An aspartate on one strand of the target, the 4-vinyl reductase 4VR domain-containing protein from a Thermoplasmata archaeon, sits between two arginines of the starting design, a 73-residue minibinder. Every structure and binding effect described here is computed, not measured.

Target sequence: MSKSNEIPFVALPVDIFTAMRDILGEYDLSDKEEEFFETLGVRCGRAVVKRTGFTWESDEQLADALVSLWAEVGIGRLTAKDVDKCGVAAEVTDTIESLALGNVGEPSCHFTRGYITGVVSELSSREHMTVEDQCVCEGHPKCVFTVIPL

Starting design: RRPLSERQQRFAEQPLDRLRELGVDDIVDIQAQERLGKIAFRFADSDGNAYIFIVDDDGDIEDFFVRPNAFNQ

Predicted structure:
């Protein structure tokens, strides 16, 4: 009898995002929303790398490793490039935040930003942070991220 | 986008001086994020190029990167 080695995934509606935001508000924690979602993303990103056993070999570009893993386990569609002496630049469409919120006039993809951070930090064994340069939630056609080694 | 805190505005001065010394005088956007006691500043010029500084908790520049606008073709 064989046992599945598949990663345990469940399908949830994107409305889980707005539900969590609403619950934070009900507990008077709206001022923690960005921190909560970024932290959640970082922890999820680290966990998915650990569970998949996905690795990055230093003879390939880190952006390519991110794209490959994201195609398996990411939310939305991601493309990425390594940037000389910088890090990784990534574009994402269909983030959970953009699908749930639409255009609200400000950058909002804090979970996705954290998820990228957790994935890249774990793959590279080096802490990173991620800045969202353009966001669908503020009217841009794509979410664009810069991933920065620390 | 969240505005820079008073501390972040103060610590942005060295990076801006460095950019001015390098001949970059068309910064149109500044973002800052903090993690693990450091501040990562992202300055963007009018062509969409980014200039990234890692600044420690004393305000000293630890690292500097240039990110050409890879997605602005």
């Amino acid at each position: 009898m064989s046992k599945s080695n598949e990663i345990p995934f469940v399908a949830l509606p994107v409305d889980i995002f707005t539900a969590m935001r609403d619950i934070l508000g009900e507990y008077d924690l709206s001022d923690k929303e960005e921190e909560f979602f970024e932290t959640l993303g970082v922890r999820c990103g680290r966990a998915v790398v650990k569970r998949t056993g996905f690795t990055w070999e230093s003879d390939e570009q880190l952006a390519d490793a991110l794209v490959s893993l994201w195609a398996e386990v990411g939310i939305g569609r991601l493309t990425a490039k390594d940037v000389d002496k910088c890090g990784v630049a990534a574009e994402v469409t269909d983030t959970i935040e953009s699908l749930a919120l639409g255009n609200v006039g400000e950058p909002s993809c804090h979970f996705t930003r954290g998820y990228i951070t957790g994935v890249v930090s774990e793959l590279s064994s080096r802490e990173h942070m991620t800045v969202e340069d353009q966001c669908v939630c503020e009217g841009h056609p794509k979410c664009v991220f810069t991933v920065i080694p620390l | 986008r969240r505005p820079l805190s008073e501390r972040q505005q103060r610590f942005a001065e060295q990076p801006l001086d460095r950019l001015r010394e390098l001949g970059v005088d068309d910064i149109v956007d500044i973002q800052a994020q903090e993690r693990l006691g450091k501040i990562a500043f992202r300055f963007a010029d009018s062509d969409g190029n980014a200039y990234i500084f890692i600044v420690d908790d004393d305000g000293d520049i630890e690292d500097f990167f240039v990110r050409p606008n890879a997605f602005n073709q």

The aspartate is target D133, and its partners are binder R42 and R67. Nearby, the binder's strands lie against target M129 and I148, while binder R35 forms a salt bridge with target E127. Each trial mutates the best design so far and is compared with it.

## Trial 1: I52M and R67T

Together, I52M and R67T are predicted to be neutral. On strand 3, methionine packs against target V131, T146 and I148, whereas isoleucine only grazes the last two. On strand 4, threonine gives up arginine's salt bridge to target D133 and hydrogen bond to T146. Gain and loss may cancel, and neither mutation is kept.

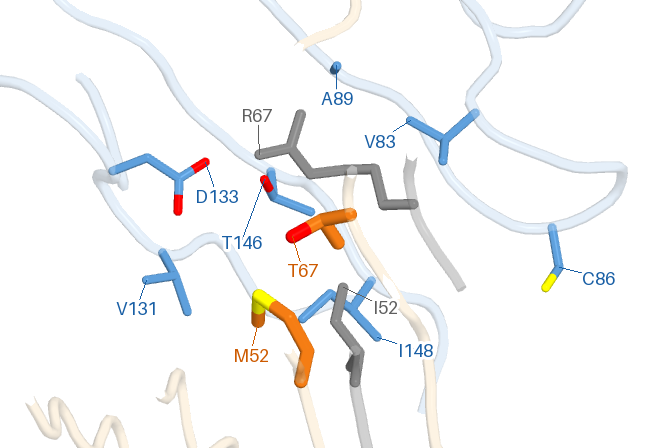
I52M and R67T near target V131, D133, T146 and I148, with old side chains gray, new ones orange and target residues blue. Here and below, any dashes link polar atoms that lie close in one sampled model; the description keeps to bonds found in a majority of the models.

## Trial 2: Q33Y and I54V

Q33Y with I54V is predicted to improve binding. On strand 1, tyrosine loses glutamine's hydrogen bonds to target R113 and the T130 backbone, but packs against both R113 and V131. Valine on strand 3 still touches target I148. The ring's broader surface may help, though the two effects cannot be separated. Both are kept.

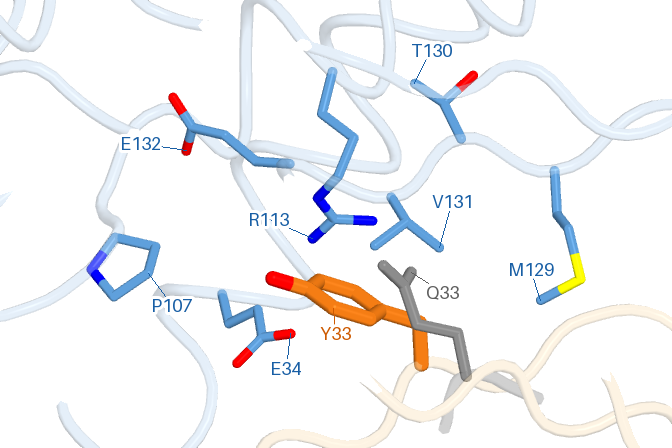
Q33Y beside target R113, T130 and V131.

## Trial 3: A70N

With A70N, predicted affinity rises. Alanine in this loop hardly reaches target Q134 and P141, and asparagine has no stable contact, so any benefit is probably indirect. Elsewhere, binder R42 gains a salt bridge to target D133 and loses one to E138. The mutation is carried forward.

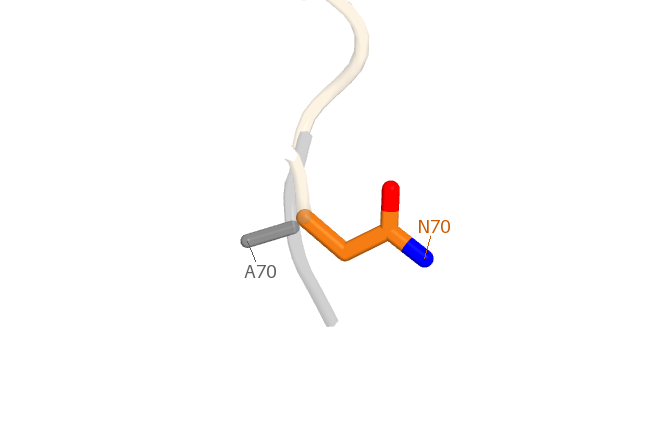
A70N, with the old binder laid onto the new pose and no target residue close enough to draw.

## Trial 4: A40T and R42N

A40T and R42N, both on strand 2, are predicted to weaken binding. The binder adopts a different pose: position 40 moves from target M129 to V131, and position 42 trades its bonds with target D133 for a hydrogen bond to the P149 backbone. Either mutation could cause the shift, and both are dropped.

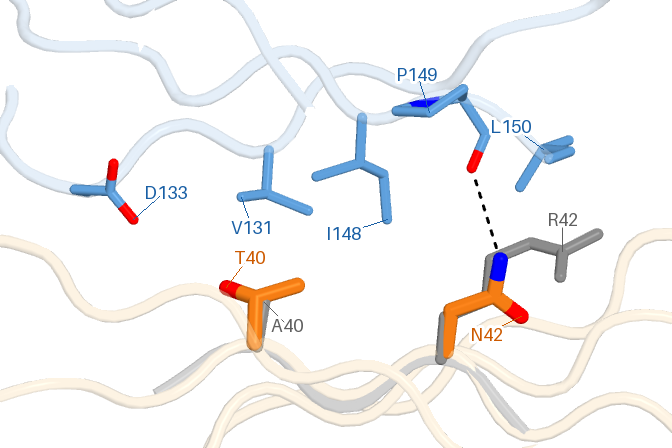
A40T and R42N near target V131, D133 and P149, with the old binder laid onto the new pose.

## Trial 5: F71L

F71L leaves predicted affinity about the same. Phenylalanine in this loop rests on target A89, while leucine makes no lasting contact, suggesting that the ring contributes little in this design. F71 stays.

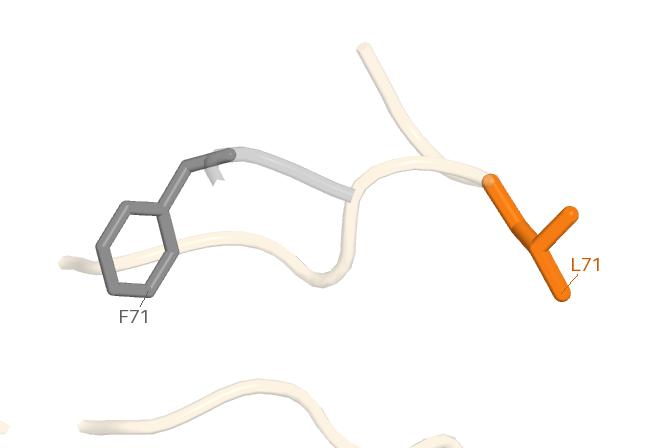
F71L, with the old binder laid onto the new pose and no target residue within drawing range.

## Trial 6: R1D

The charge reversal R1D is predicted to be neutral. The terminal arginine packs on target P107 and pairs with E138. Aspartate instead lies near the like charges of target E34 and E106, and hydrogen-bonds to E106 through its backbone. A flexible terminus may absorb such changes. R1 is retained.

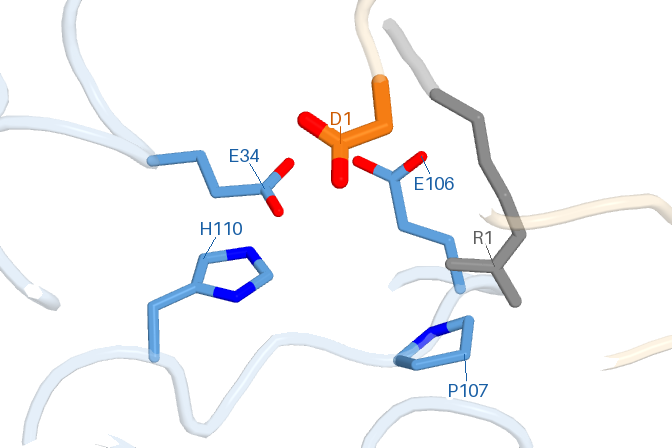
R1D near target E34, E106 and P107, with the old binder laid onto the new pose.

## Trial 7: R42K

R42K makes no appreciable difference to predicted binding. Lysine still packs on target V131 and D133 and hydrogen-bonds to the D133 backbone, now also to that of E132, but it lacks the salt bridge to D133. That bridge appears dispensable from this position. The mutation is not adopted.

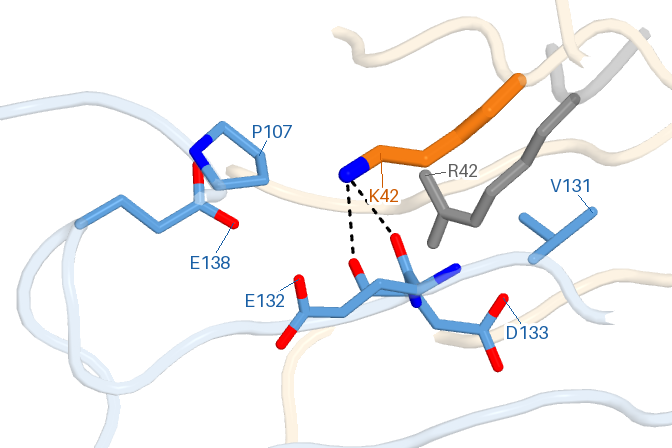
R42K beside target V131, E132 and D133.

## Trial 8: R35L and N72Q

Predicted affinity falls sharply with R35L and N72Q. On strand 1, R35 pairs with target E127, hydrogen-bonds to the H128 backbone and packs on T117 and M129, despite the like charge of target R46 nearby. Leucine only packs, on target M129 and L150. In the terminal loop, glutamine loses asparagine's contact with target V144. The lost polar bonds are a plausible cause, but R35L is not tested alone. Both are discarded.

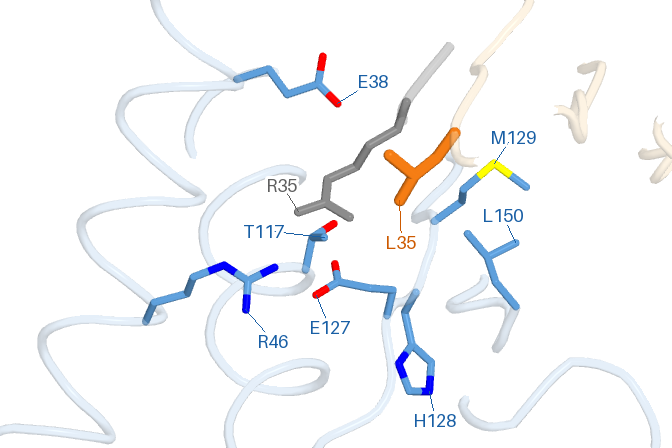
R35L among target R46, T117, E127, H128, M129 and L150.

## Trial 9: F41L

F41L is predicted to be beneficial. Neither residue at this strand 2 position has a stable target contact. Binder F65 gains packing on target P149, and binder R67 on target D133, so the smaller side chain may alter how the sheet settles. It is kept.

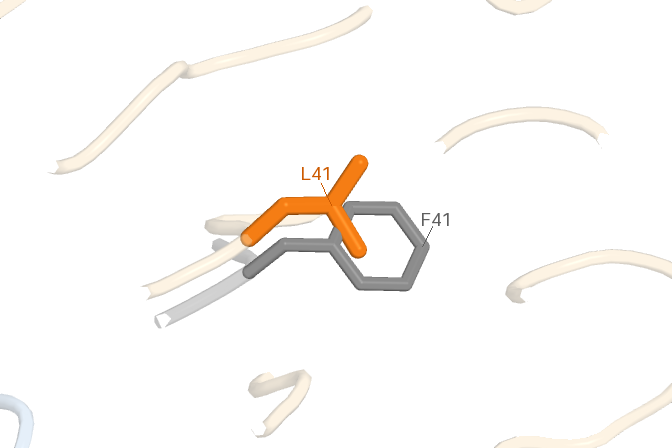
F41L, with no target residue near enough to show.

## Trial 10: R42S

R42S is predicted to strengthen binding greatly. Serine gives up arginine's salt bridge and hydrogen bond to target D133 and simply packs on V131, while binder A50 comes against D133. A very small residue may let the sheets fit more closely. That would agree with long lysine changing little in trial 7, while asparagine in trial 4 is confounded by A40T. The best design so far now carries S42.

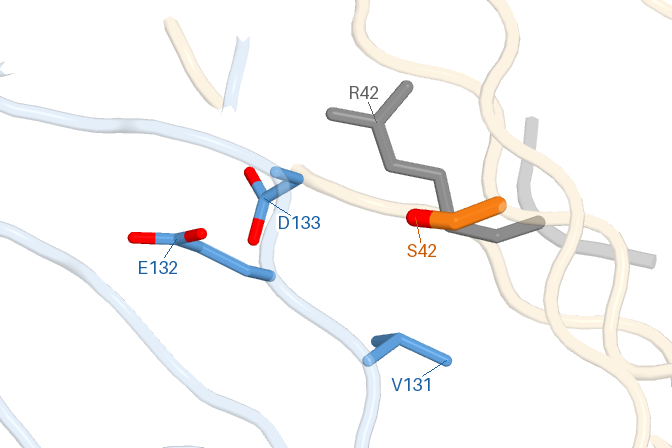
R42S next to target V131, E132 and D133.

## Trial 11: F65V

Predicted binding holds steady with F65V. Phenylalanine on strand 4 packs on target K85, I148 and P149, whereas valine only brushes the area. New packing of binder V54 on target I148 and binder P68 on target V83 may compensate. F65 remains.

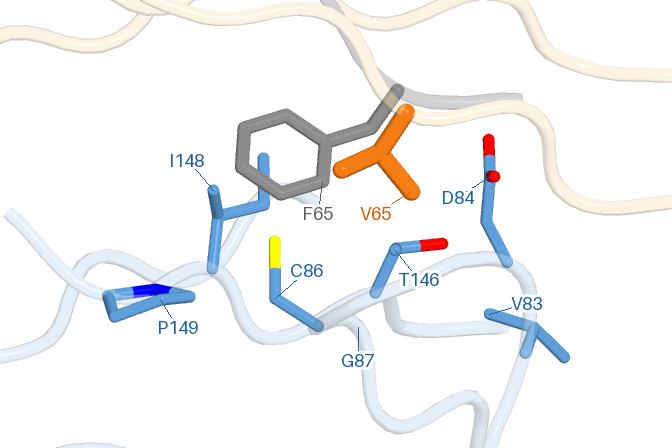
F65V near target V83, C86, I148 and P149.

## Trial 12: K38L

K38L is predicted to be neutral. Both residues at this strand 2 position pack on target L150, suggesting that lysine's hydrocarbon stem serves as well as leucine. The lysine stays.

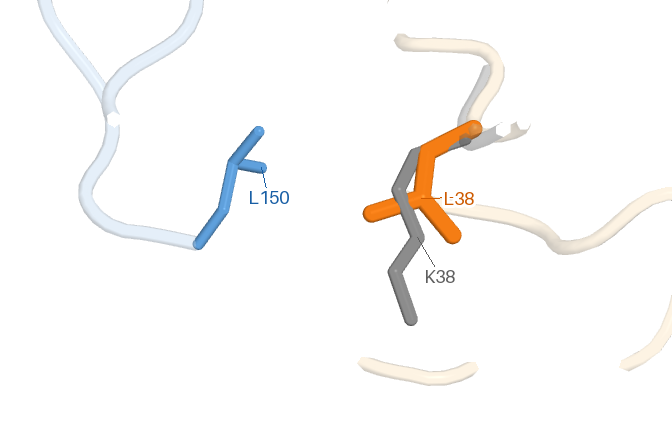
K38L against target L150.

## Trial 13: R2E and L36F

The loop mutations R2E and L36F are predicted to impair binding severely. Position 2 exchanges a salt bridge with target E34 for a like charge near target E106. Phenylalanine keeps leucine's contact with target L150 but not E127, and neighbouring binder R35 loses its salt bridge to target E127. Charge repulsion, disruption around R35 or both could be responsible. Neither mutation is kept.

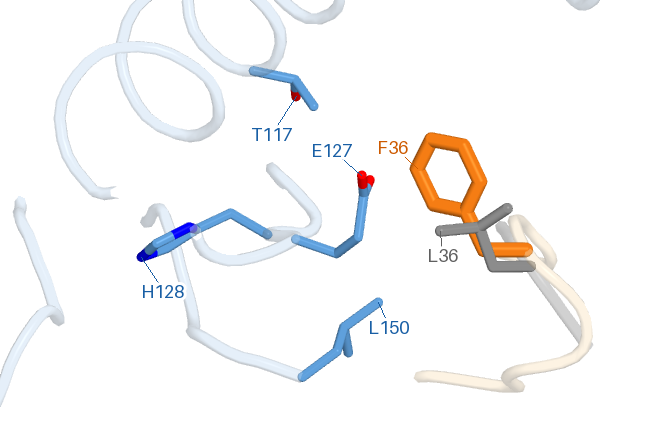
L36F near target T117, E127, H128 and L150.

## Trial 14: E34Y

E34Y is predicted to be deleterious. Glutamate and tyrosine at this strand 1 position both make only glancing contact with target E38 and M129, so the contacts do not explain the result. The binder keeps its glutamate.

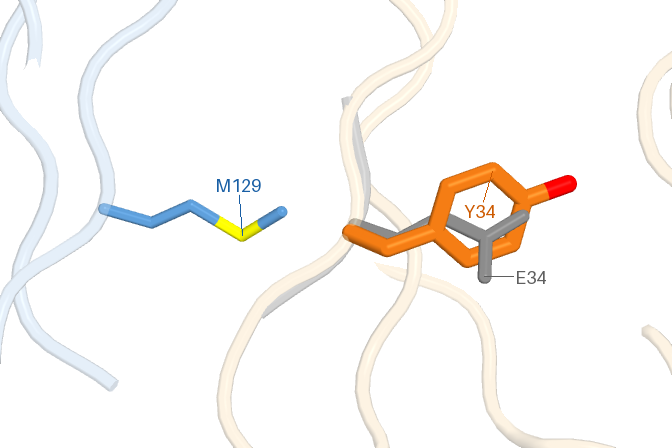
E34Y near target M129.

## Trial 15: Q31F and K38Q

With Q31F and K38Q, predicted affinity falls. Phenylalanine on strand 1 packs on target P107 and D133, where glutamine only skims P107 and E132. Position 38 still touches target L150. A nonpolar ring may suit the acidic D133 poorly, but K38Q could also contribute. Both are set aside.

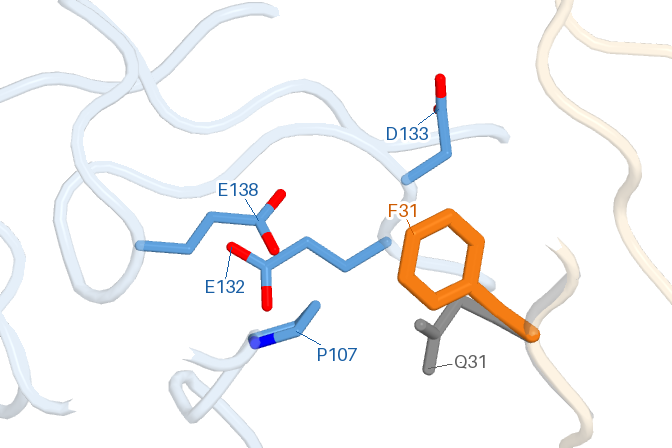
Q31F near target P107, E132, D133 and E138.

## Trial 16: F65Y

F65Y has essentially no predicted effect on binding. Tyrosine packs on target K85, I148 and P149 just as phenylalanine does. Together with the valine result, this suggests a tolerant position. The design is unchanged.

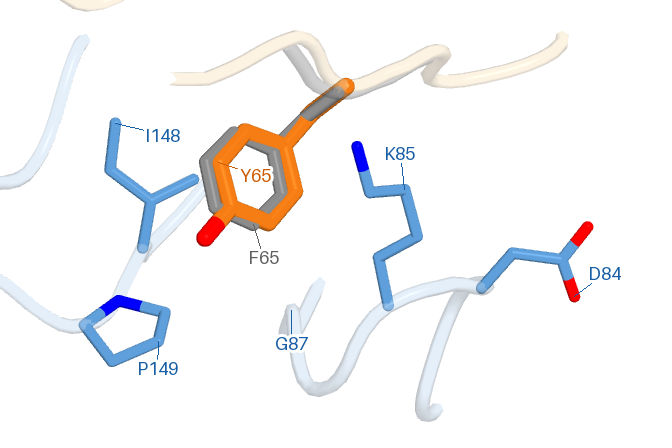
F65Y against target K85, I148 and P149.

## Trial 17: E34A

E34A is predicted to weaken binding. Alanine, like glutamate, scarcely meets target E38 and M129, while binder F71 and N72 lose packing on target K81 and E91 respectively. Since both a larger and a smaller replacement fare worse, glutamate may support the binder's own structure. It is retained.

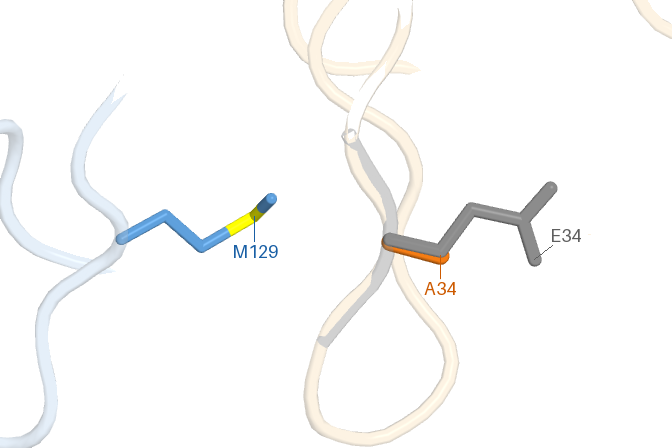
E34A near target M129.

## Trial 18: R67M

R67M is predicted to be strongly deleterious. Methionine preserves packing on target A89 and V144 and touches D133, but cannot form arginine's salt bridge to it. Losing that bridge is tolerated in trial 1, where I52M accompanies the change and R42 is still present. With serine at 42, binder R67 may have become the essential partner for target D133. The mutation is dropped.

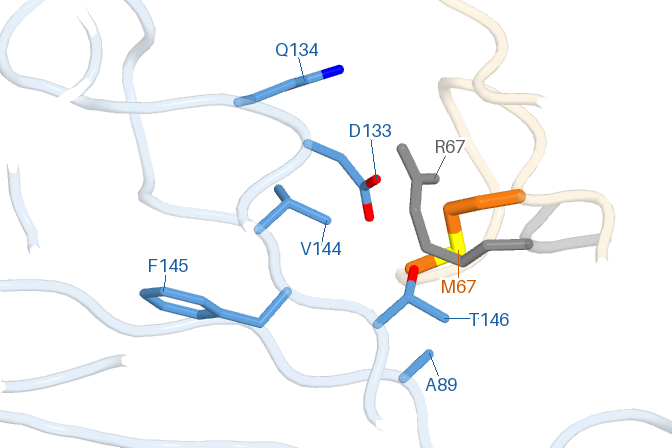
R67M beside target A89, D133 and V144.

## What the target favors

The best design overall comes from trial 10 and carries Q33Y, F41L, R42S, I54V and A70N. Its predicted binding is far better than that of the starting design, and its modelled interface is confident.

Final design: RRPLSERQQRFAEQPLDRLRELGVDDIVDIQAYERLGKIALSFADSDGNAYIFVVDDDGDIEDFFVRPNNFNQ

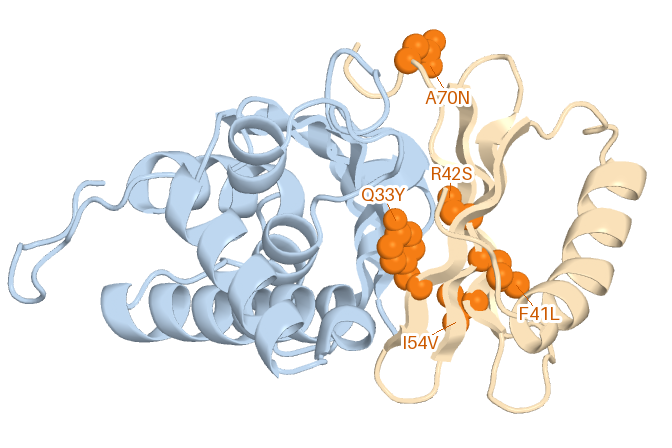
The final complex, with the target pale blue, the binder pale orange and side chains that differ from the start as orange spheres.

The predictions favor arginine at binder position 67 to pair with target D133, and a small serine at 42 against target V131. They also favor tyrosine at 33 over target R113 and V131, R35 and L36 around target E127, and R2 opposite target E34, although this evidence comes from paired mutations. Binder E34, L41 and N70 are preferred despite little direct contact, so their roles are probably indirect.

Binder F65 and F71 cover the target surfaces around I148 and A89, but each tolerates a smaller nonpolar residue where tested. Position 1 accepts a reversed charge, and 38 accepts leucine. The predictions argue against replacing binder E34, against a long basic residue at 42, and against exchanging the arginines at 35 and 67 for nonpolar side chains that preserve packing but lose the salt bridges.